# Substitutions in a minibinder against a bacterial O-acetyl-ADP-ribose deacetylase

An isoleucine, set between a glycine and a phenylalanine in a loop, marked the binding site on this bacterial O-acetyl-ADP-ribose deacetylase. The starting design, a helical minibinder of 79 residues, surrounded it with side chains from helices 2 and 4 and a C-terminal tail. All structures and outcomes came from computational prediction, and none was measured.

Target sequence: MSNRGGGDHPKIQLVRGDITKQVVDAIVNAANSSLLGGGGVDGAIHRAAGPELVQHCRLLGGCQTGQAKVTPGFRLTARWIVHTVGPVWRGGTNGEPEQLASCYRESLARADEVGATSVAFPAISTGIFGYPIRAAAHIAVATVRTAATSVGVVRFVCFDDETWDAYESELDRP

Starting binder sequence: DFYDILSYLIDRNDPEAIDVVLDAFRDYIRRNPADFLAYARRRLRTAPPEQRPAIRALVRLGRALRRGDIRAHDYMNFN

The isoleucine was the target's I128. Each step altered the binder and was compared with the baseline, the best design up to that point.

## Step 1: N to S at position 77

This substitution in the tail was predicted to strengthen binding and was carried forward. The binder's N77 had rested against target A123 and hydrogen-bonded to T126. Serine gave up the T126 bond but bonded to the backbone of A123, while its own backbone paired with G127. A short polar side chain may have let the tail sit closer to this loop.

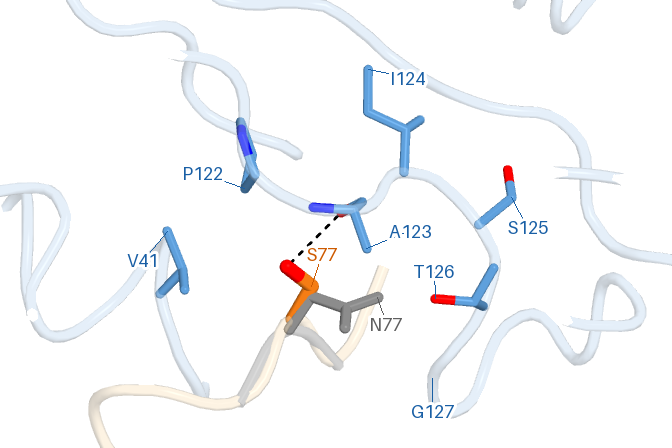
N to S at position 77 beside target A123, T126 and G127, with the old side chain gray, the new one orange and target residues blue. Here and below, any dashes link polar atoms that lie close in one sampled model; some don't hold up in repeat predictions, and the text doesn't count them.

## Step 2: A to G at position 57, D to N at position 69, Y to Q at position 75

The modelled interaction became stronger, and all three substitutions entered the baseline. In helix 4, glycine lost most of alanine's contact with target G127 and I128. Loop position 69 only grazed target F159 before and after. In helix 5, glutamine stayed against target G17 and D18 but left F159. Meanwhile, binder P53 reached target W89, and binder R60 reached I133 and F159. Helix 4 may have resettled, although no single substitution could be credited.

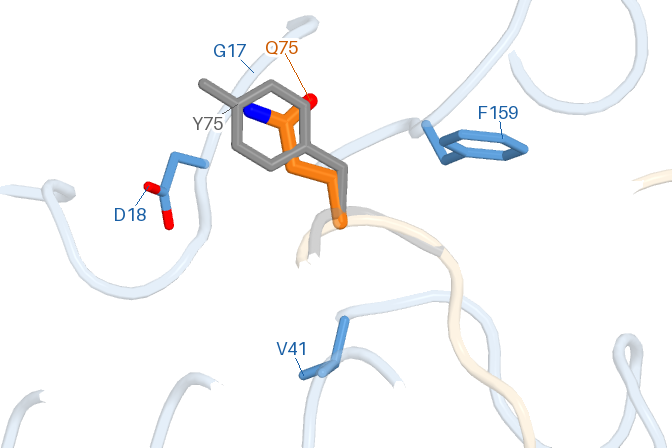
Y to Q at position 75, with target G17, D18 and F159.

## Step 3: E to D at position 16, L to M at position 22, A to Q at position 64

By the model, this variant was less likely to bind, and it was dropped. The binder's E16, in helix 2, had hydrogen-bonded to target S33 and lain against N32 and F129. Aspartate, one carbon shorter, lost the bonds and most of the packing. Methionine at 22 made only faint contact with target I128, while glutamine at 64, in helix 4, added contact with D160. The losses along helix 2 plausibly outweighed that gain.

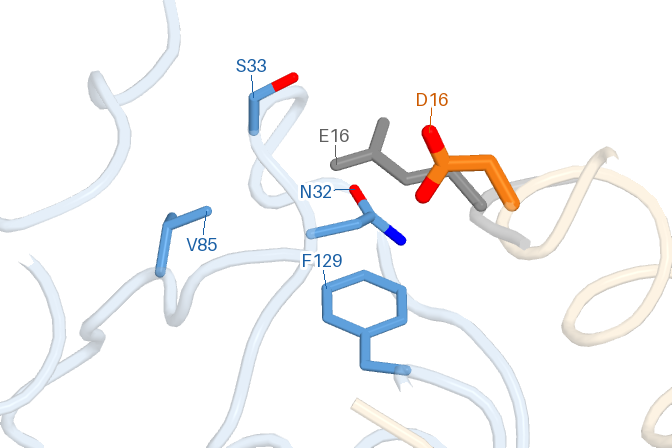
E to D at position 16, near target N32, S33 and F129.

## Step 4: L to A at position 58, D to N at position 74, F to L at position 78

Predicted binding became far weaker, and the baseline was retained. The model could not place this variant reliably, so only the earlier contacts could be read. Binder L58 and F78 had both pressed against target I128, with F78 also covering G39 and G40, and binder D74 had formed a salt bridge with R47. Shrinking two hydrophobic neighbors of I128 was a plausible cause, but the effects were not separated.

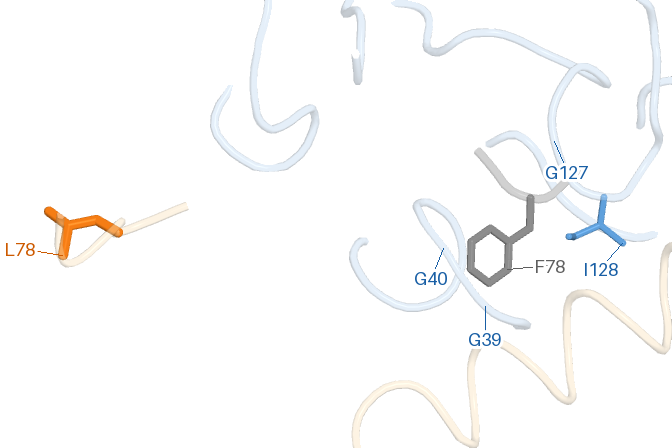
F to L at position 78, laid onto the earlier design's pose, with target G39, G40, G127 and I128.

## Step 5: R to E at position 41

The modelled interaction was essentially unchanged, and the substitution was not kept. Neither side chain at this helix 3 position made lasting contact with the target, which probably explained why reversing the charge mattered so little.

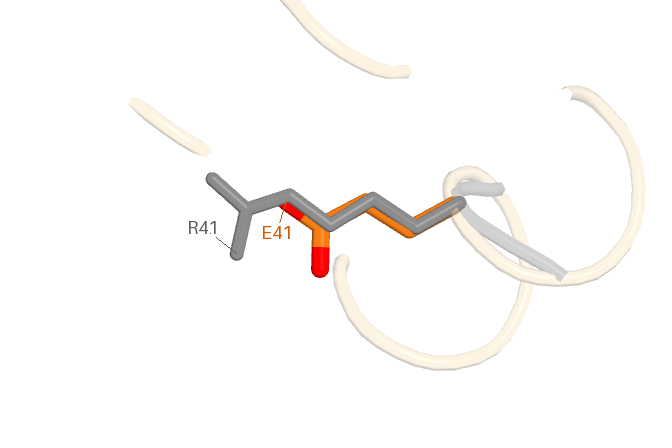
R to E at position 41, with no target residue close enough to draw.

## Step 6: P to I at position 15, A to N at position 54, A to K at position 64

These substitutions were predicted to weaken binding and were discarded. Isoleucine at 15, in helix 2, kept proline's contacts with target V88, I128 and F129. In helix 4, N54 gained hydrogen bonds to the backbone of target I128 and F129, and K64 formed a salt bridge with D160. However, binder A72, M76 and F78 lost their packing against target F159, G127 and I128, respectively. The new polar bonds may have come at the expense of the C-terminal segment's fit.

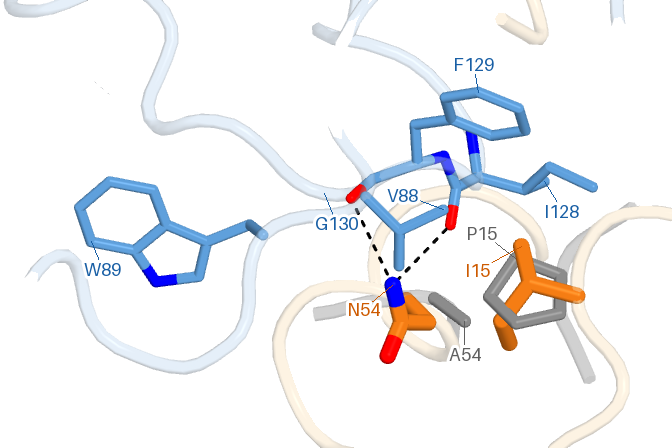
P to I at position 15 and A to N at position 54, near target V88, I128 and F129.

## Step 7: P to V at position 15, E to F at position 16, L to F at position 22

The modelled interaction weakened, leaving the baseline in place. Binder V15 retained target V88 and F129 but not I128. Phenylalanine at 16 lay against target N32 and S34 and could not reproduce glutamate's hydrogen bonds to S33. At 22, the ring lost leucine's steady contact with I128. Extra hydrophobic bulk on helix 2 apparently did not substitute for a matching shape.

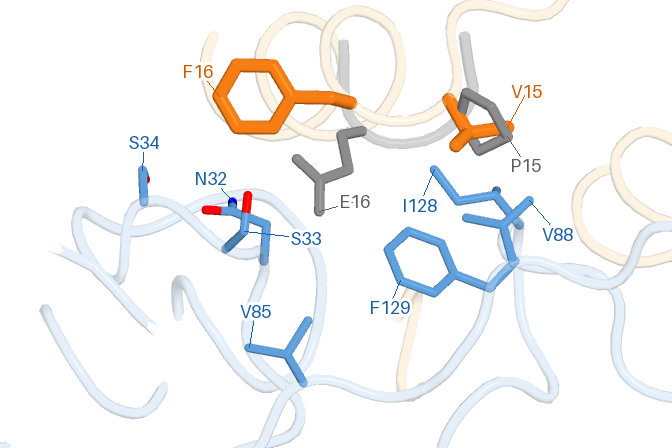
E to F at position 16 and P to V at position 15, with target N32, S33, S34, V88 and F129.

## Step 8: E to I at position 16, V to H at position 20, F to Y at position 78

The variant was about as likely to bind, by the model, and was not adopted. Binder I16 still packed against target N32 and F129 without bonding to S33, suggesting that those bonds were dispensable here. Position 20, in helix 2, remained at the fringe of the interface. Tyrosine at 78 preserved phenylalanine's packing and its backbone bonds to target I128 and F129, as suited a similar aromatic ring.

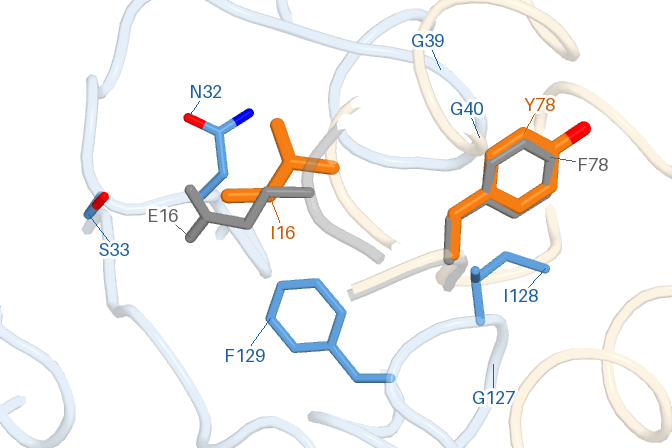
F to Y at position 78 and E to I at position 16, with target N32, G39, G40, I128 and F129.

## Step 9: R to K at position 60

Predicted binding held level, and arginine stayed. In the baseline, this helix 4 residue hydrogen-bonded to target T126 and T163, packed against I133 and F159, and formed a salt bridge with D160. Lysine kept F159 and D160, lost the others and added a salt bridge to E162. Arginine's particular hydrogen bonds thus seemed unnecessary.

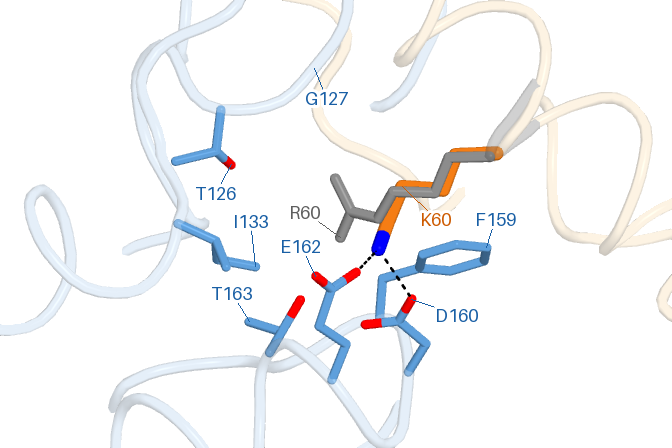
R to K at position 60, with target T126, F159, D160, E162 and T163.

## Step 10: L to Q at position 22, A to G at position 72, F to K at position 78

By the model, this design was much less likely to bind, and it was set aside. No dependable bound structure emerged. Two hydrophobic partners of target I128, binder L22 and F78, had become polar or charged, and burying such groups is costly. Glycine also removed the methyl group that had met target F159 and may have loosened helix 5. Any of these could have contributed.

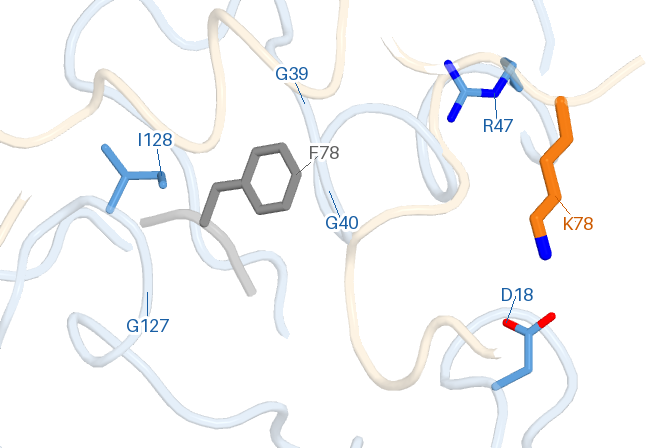
F to K at position 78, laid onto the earlier design's pose, with target G39, G40 and I128.

## Step 11: I to M at position 18, V to A at position 20, M to L at position 76

A weaker modelled interaction resulted, and none of these was kept. In helix 2, methionine at 18 only brushed target I128, where isoleucine had packed, and alanine at 20 lost valine's marginal contacts. In the tail, leucine at 76 kept the backbone bond to target V41 and the contact with F159 but lost G127. Looser packing around the I128 loop was a possible explanation.

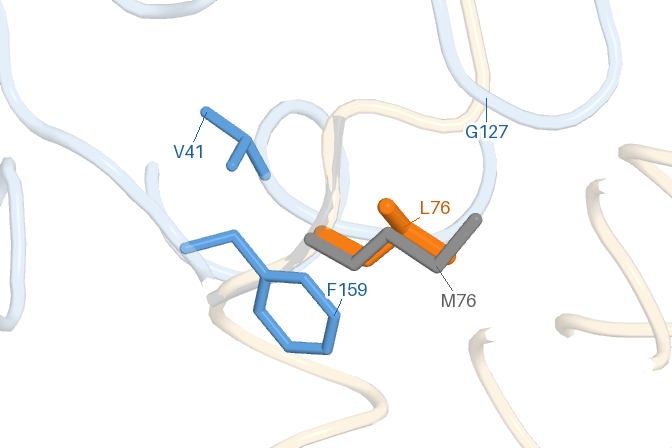
M to L at position 76, with target V41, G127 and F159.

## Step 12: S to N at position 77

Restoring asparagine made no appreciable difference to predicted binding, so serine remained. Binder N77 bonded to the backbone of target A123, as serine had, and recovered the T126 bond while losing the backbone pairing with G127. The advantage of serine in step 1 therefore appeared to depend on the surrounding sequence.

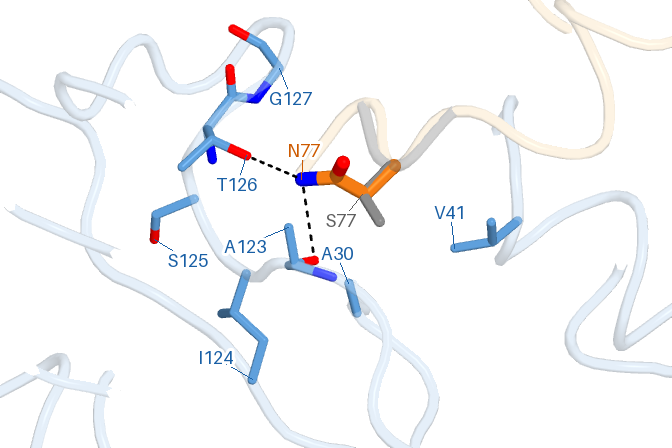
S to N at position 77, beside target A123, T126 and G127.

## Step 13: P to A at position 15, D to T at position 19, A to H at position 64

This combination was predicted to strengthen binding and became the baseline. The binder's D19, in helix 2, had sat near the like charge of target D42. Threonine removed that pairing, kept the hydrogen bond to N32 and the backbone bond to G39, and added packing against I128. Binder A15 retained target V88 and F129 but left I128, while H64 stayed against F159 and hydrogen-bonded to D160. Relief of charge repulsion was an attractive explanation, although it was not tested alone.

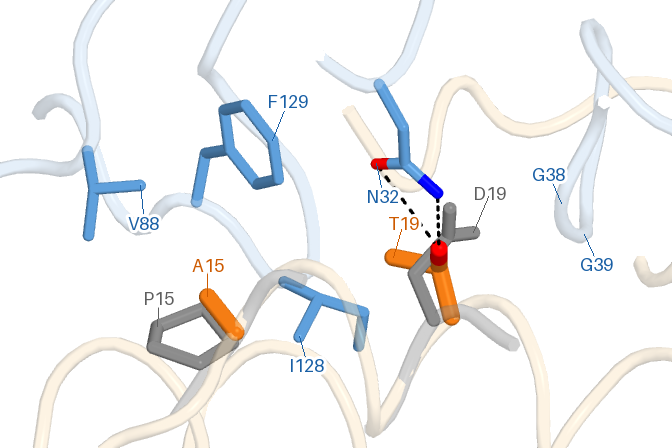
D to T at position 19 and P to A at position 15, with target N32, G39, V88, I128 and F129.

## Step 14: D to S at position 74

The modelled interaction stayed much the same, and aspartate was retained. Serine, in helix 5, lost the salt bridge to target R47 and most of the contact with A44. That bridge apparently contributed little, which pointed toward positions 58 and 78 as likelier causes of the result in step 4.

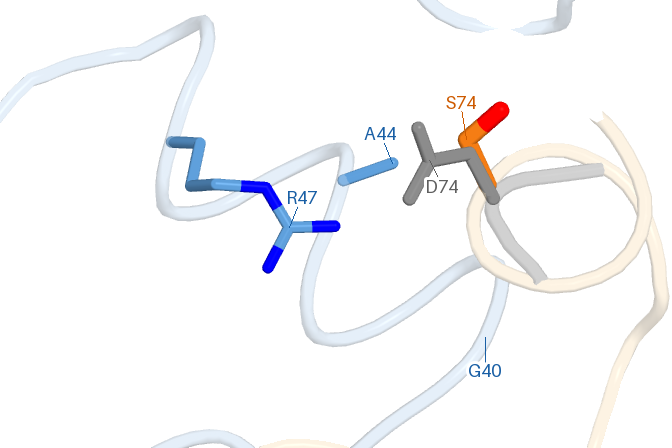
D to S at position 74, with target G40, A44 and R47.

## Step 15: L to P at position 22, N to A at position 69, H to K at position 73

These substitutions were predicted to weaken binding greatly and were not carried forward. The variant's placement on the target was too uncertain to interpret. Proline replaced a partner of target I128 and, lacking a backbone hydrogen-bond donor, probably disrupted helix 2. Binder N69 had scarcely met the target, and H73 had bonded to target G40 through its backbone. Proline was thus the leading suspect, though an unproven one.

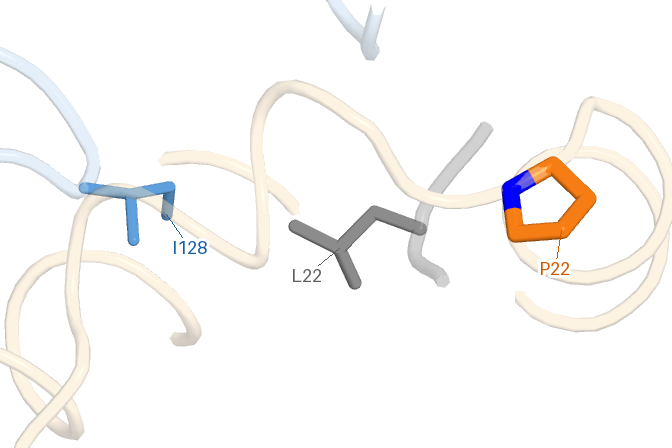
L to P at position 22, laid onto the earlier design's pose, with target I128.

## Step 16: R to S at position 60

Predicted binding was about the same, and the baseline stood. Serine made no steady contact, giving up arginine's hydrogen bonds to target T126 and T163 and its salt bridge with D160. As with lysine earlier, the contacts changed more than the outcome, perhaps because polar bonds near solvent only replace bonds to water.

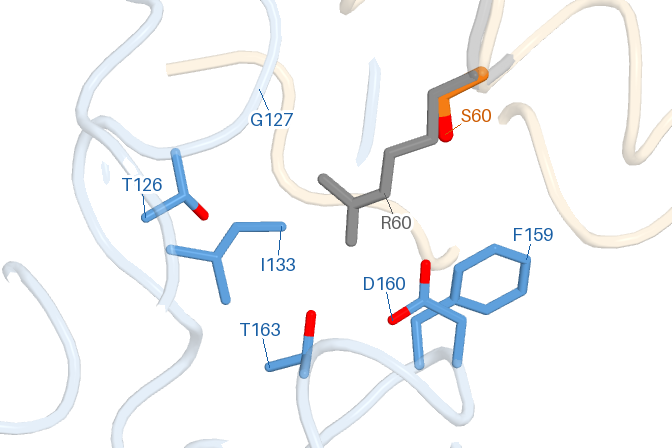
R to S at position 60, with target T126, D160 and T163.

## The resulting design and the preferences of the site

The best design, reached in step 13, combined the substitutions of steps 1, 2 and 13. Its interface was modelled with confidence, and it was predicted to bind far more strongly than the starting design.

Final binder sequence: DFYDILSYLIDRNDAEAITVVLDAFRDYIRRNPADFLAYARRRLRTAPPEQRPAIRGLVRLGRHLRRGNIRAHDQMSFN

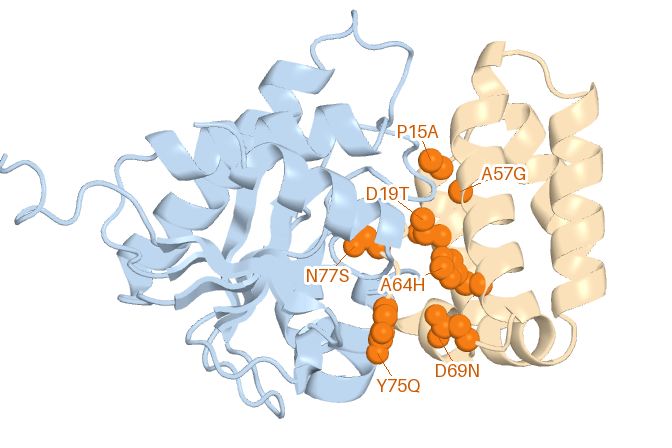
The whole final complex, with the target pale blue, the binder pale orange and side chains that differ from the start as orange spheres.

The predictions favored a hydrophobic collar around target I128, formed by binder I18, L22, L58 and an aromatic residue, F or Y, at 78. Every variant that replaced L22 or removed that ring had weaker predicted binding, although each carried other substitutions. The tail bonded through its backbone to target V41, S125 and G127 to F129, with serine or asparagine suiting position 77.

The favored design also had a small residue at 15, neutral threonine at 19 near target D42, and histidine at 64 against F159 and D160, all introduced together. Position 16 accepted glutamate or isoleucine in variants that kept its packing against target N32 and F129. The salt bridges at binder positions 60 and 74 were each dispensable. The predictions argued against smaller or polar replacements in the collar, proline in the middle of helix 2, and polar bonds gained at the cost of the tail's fit.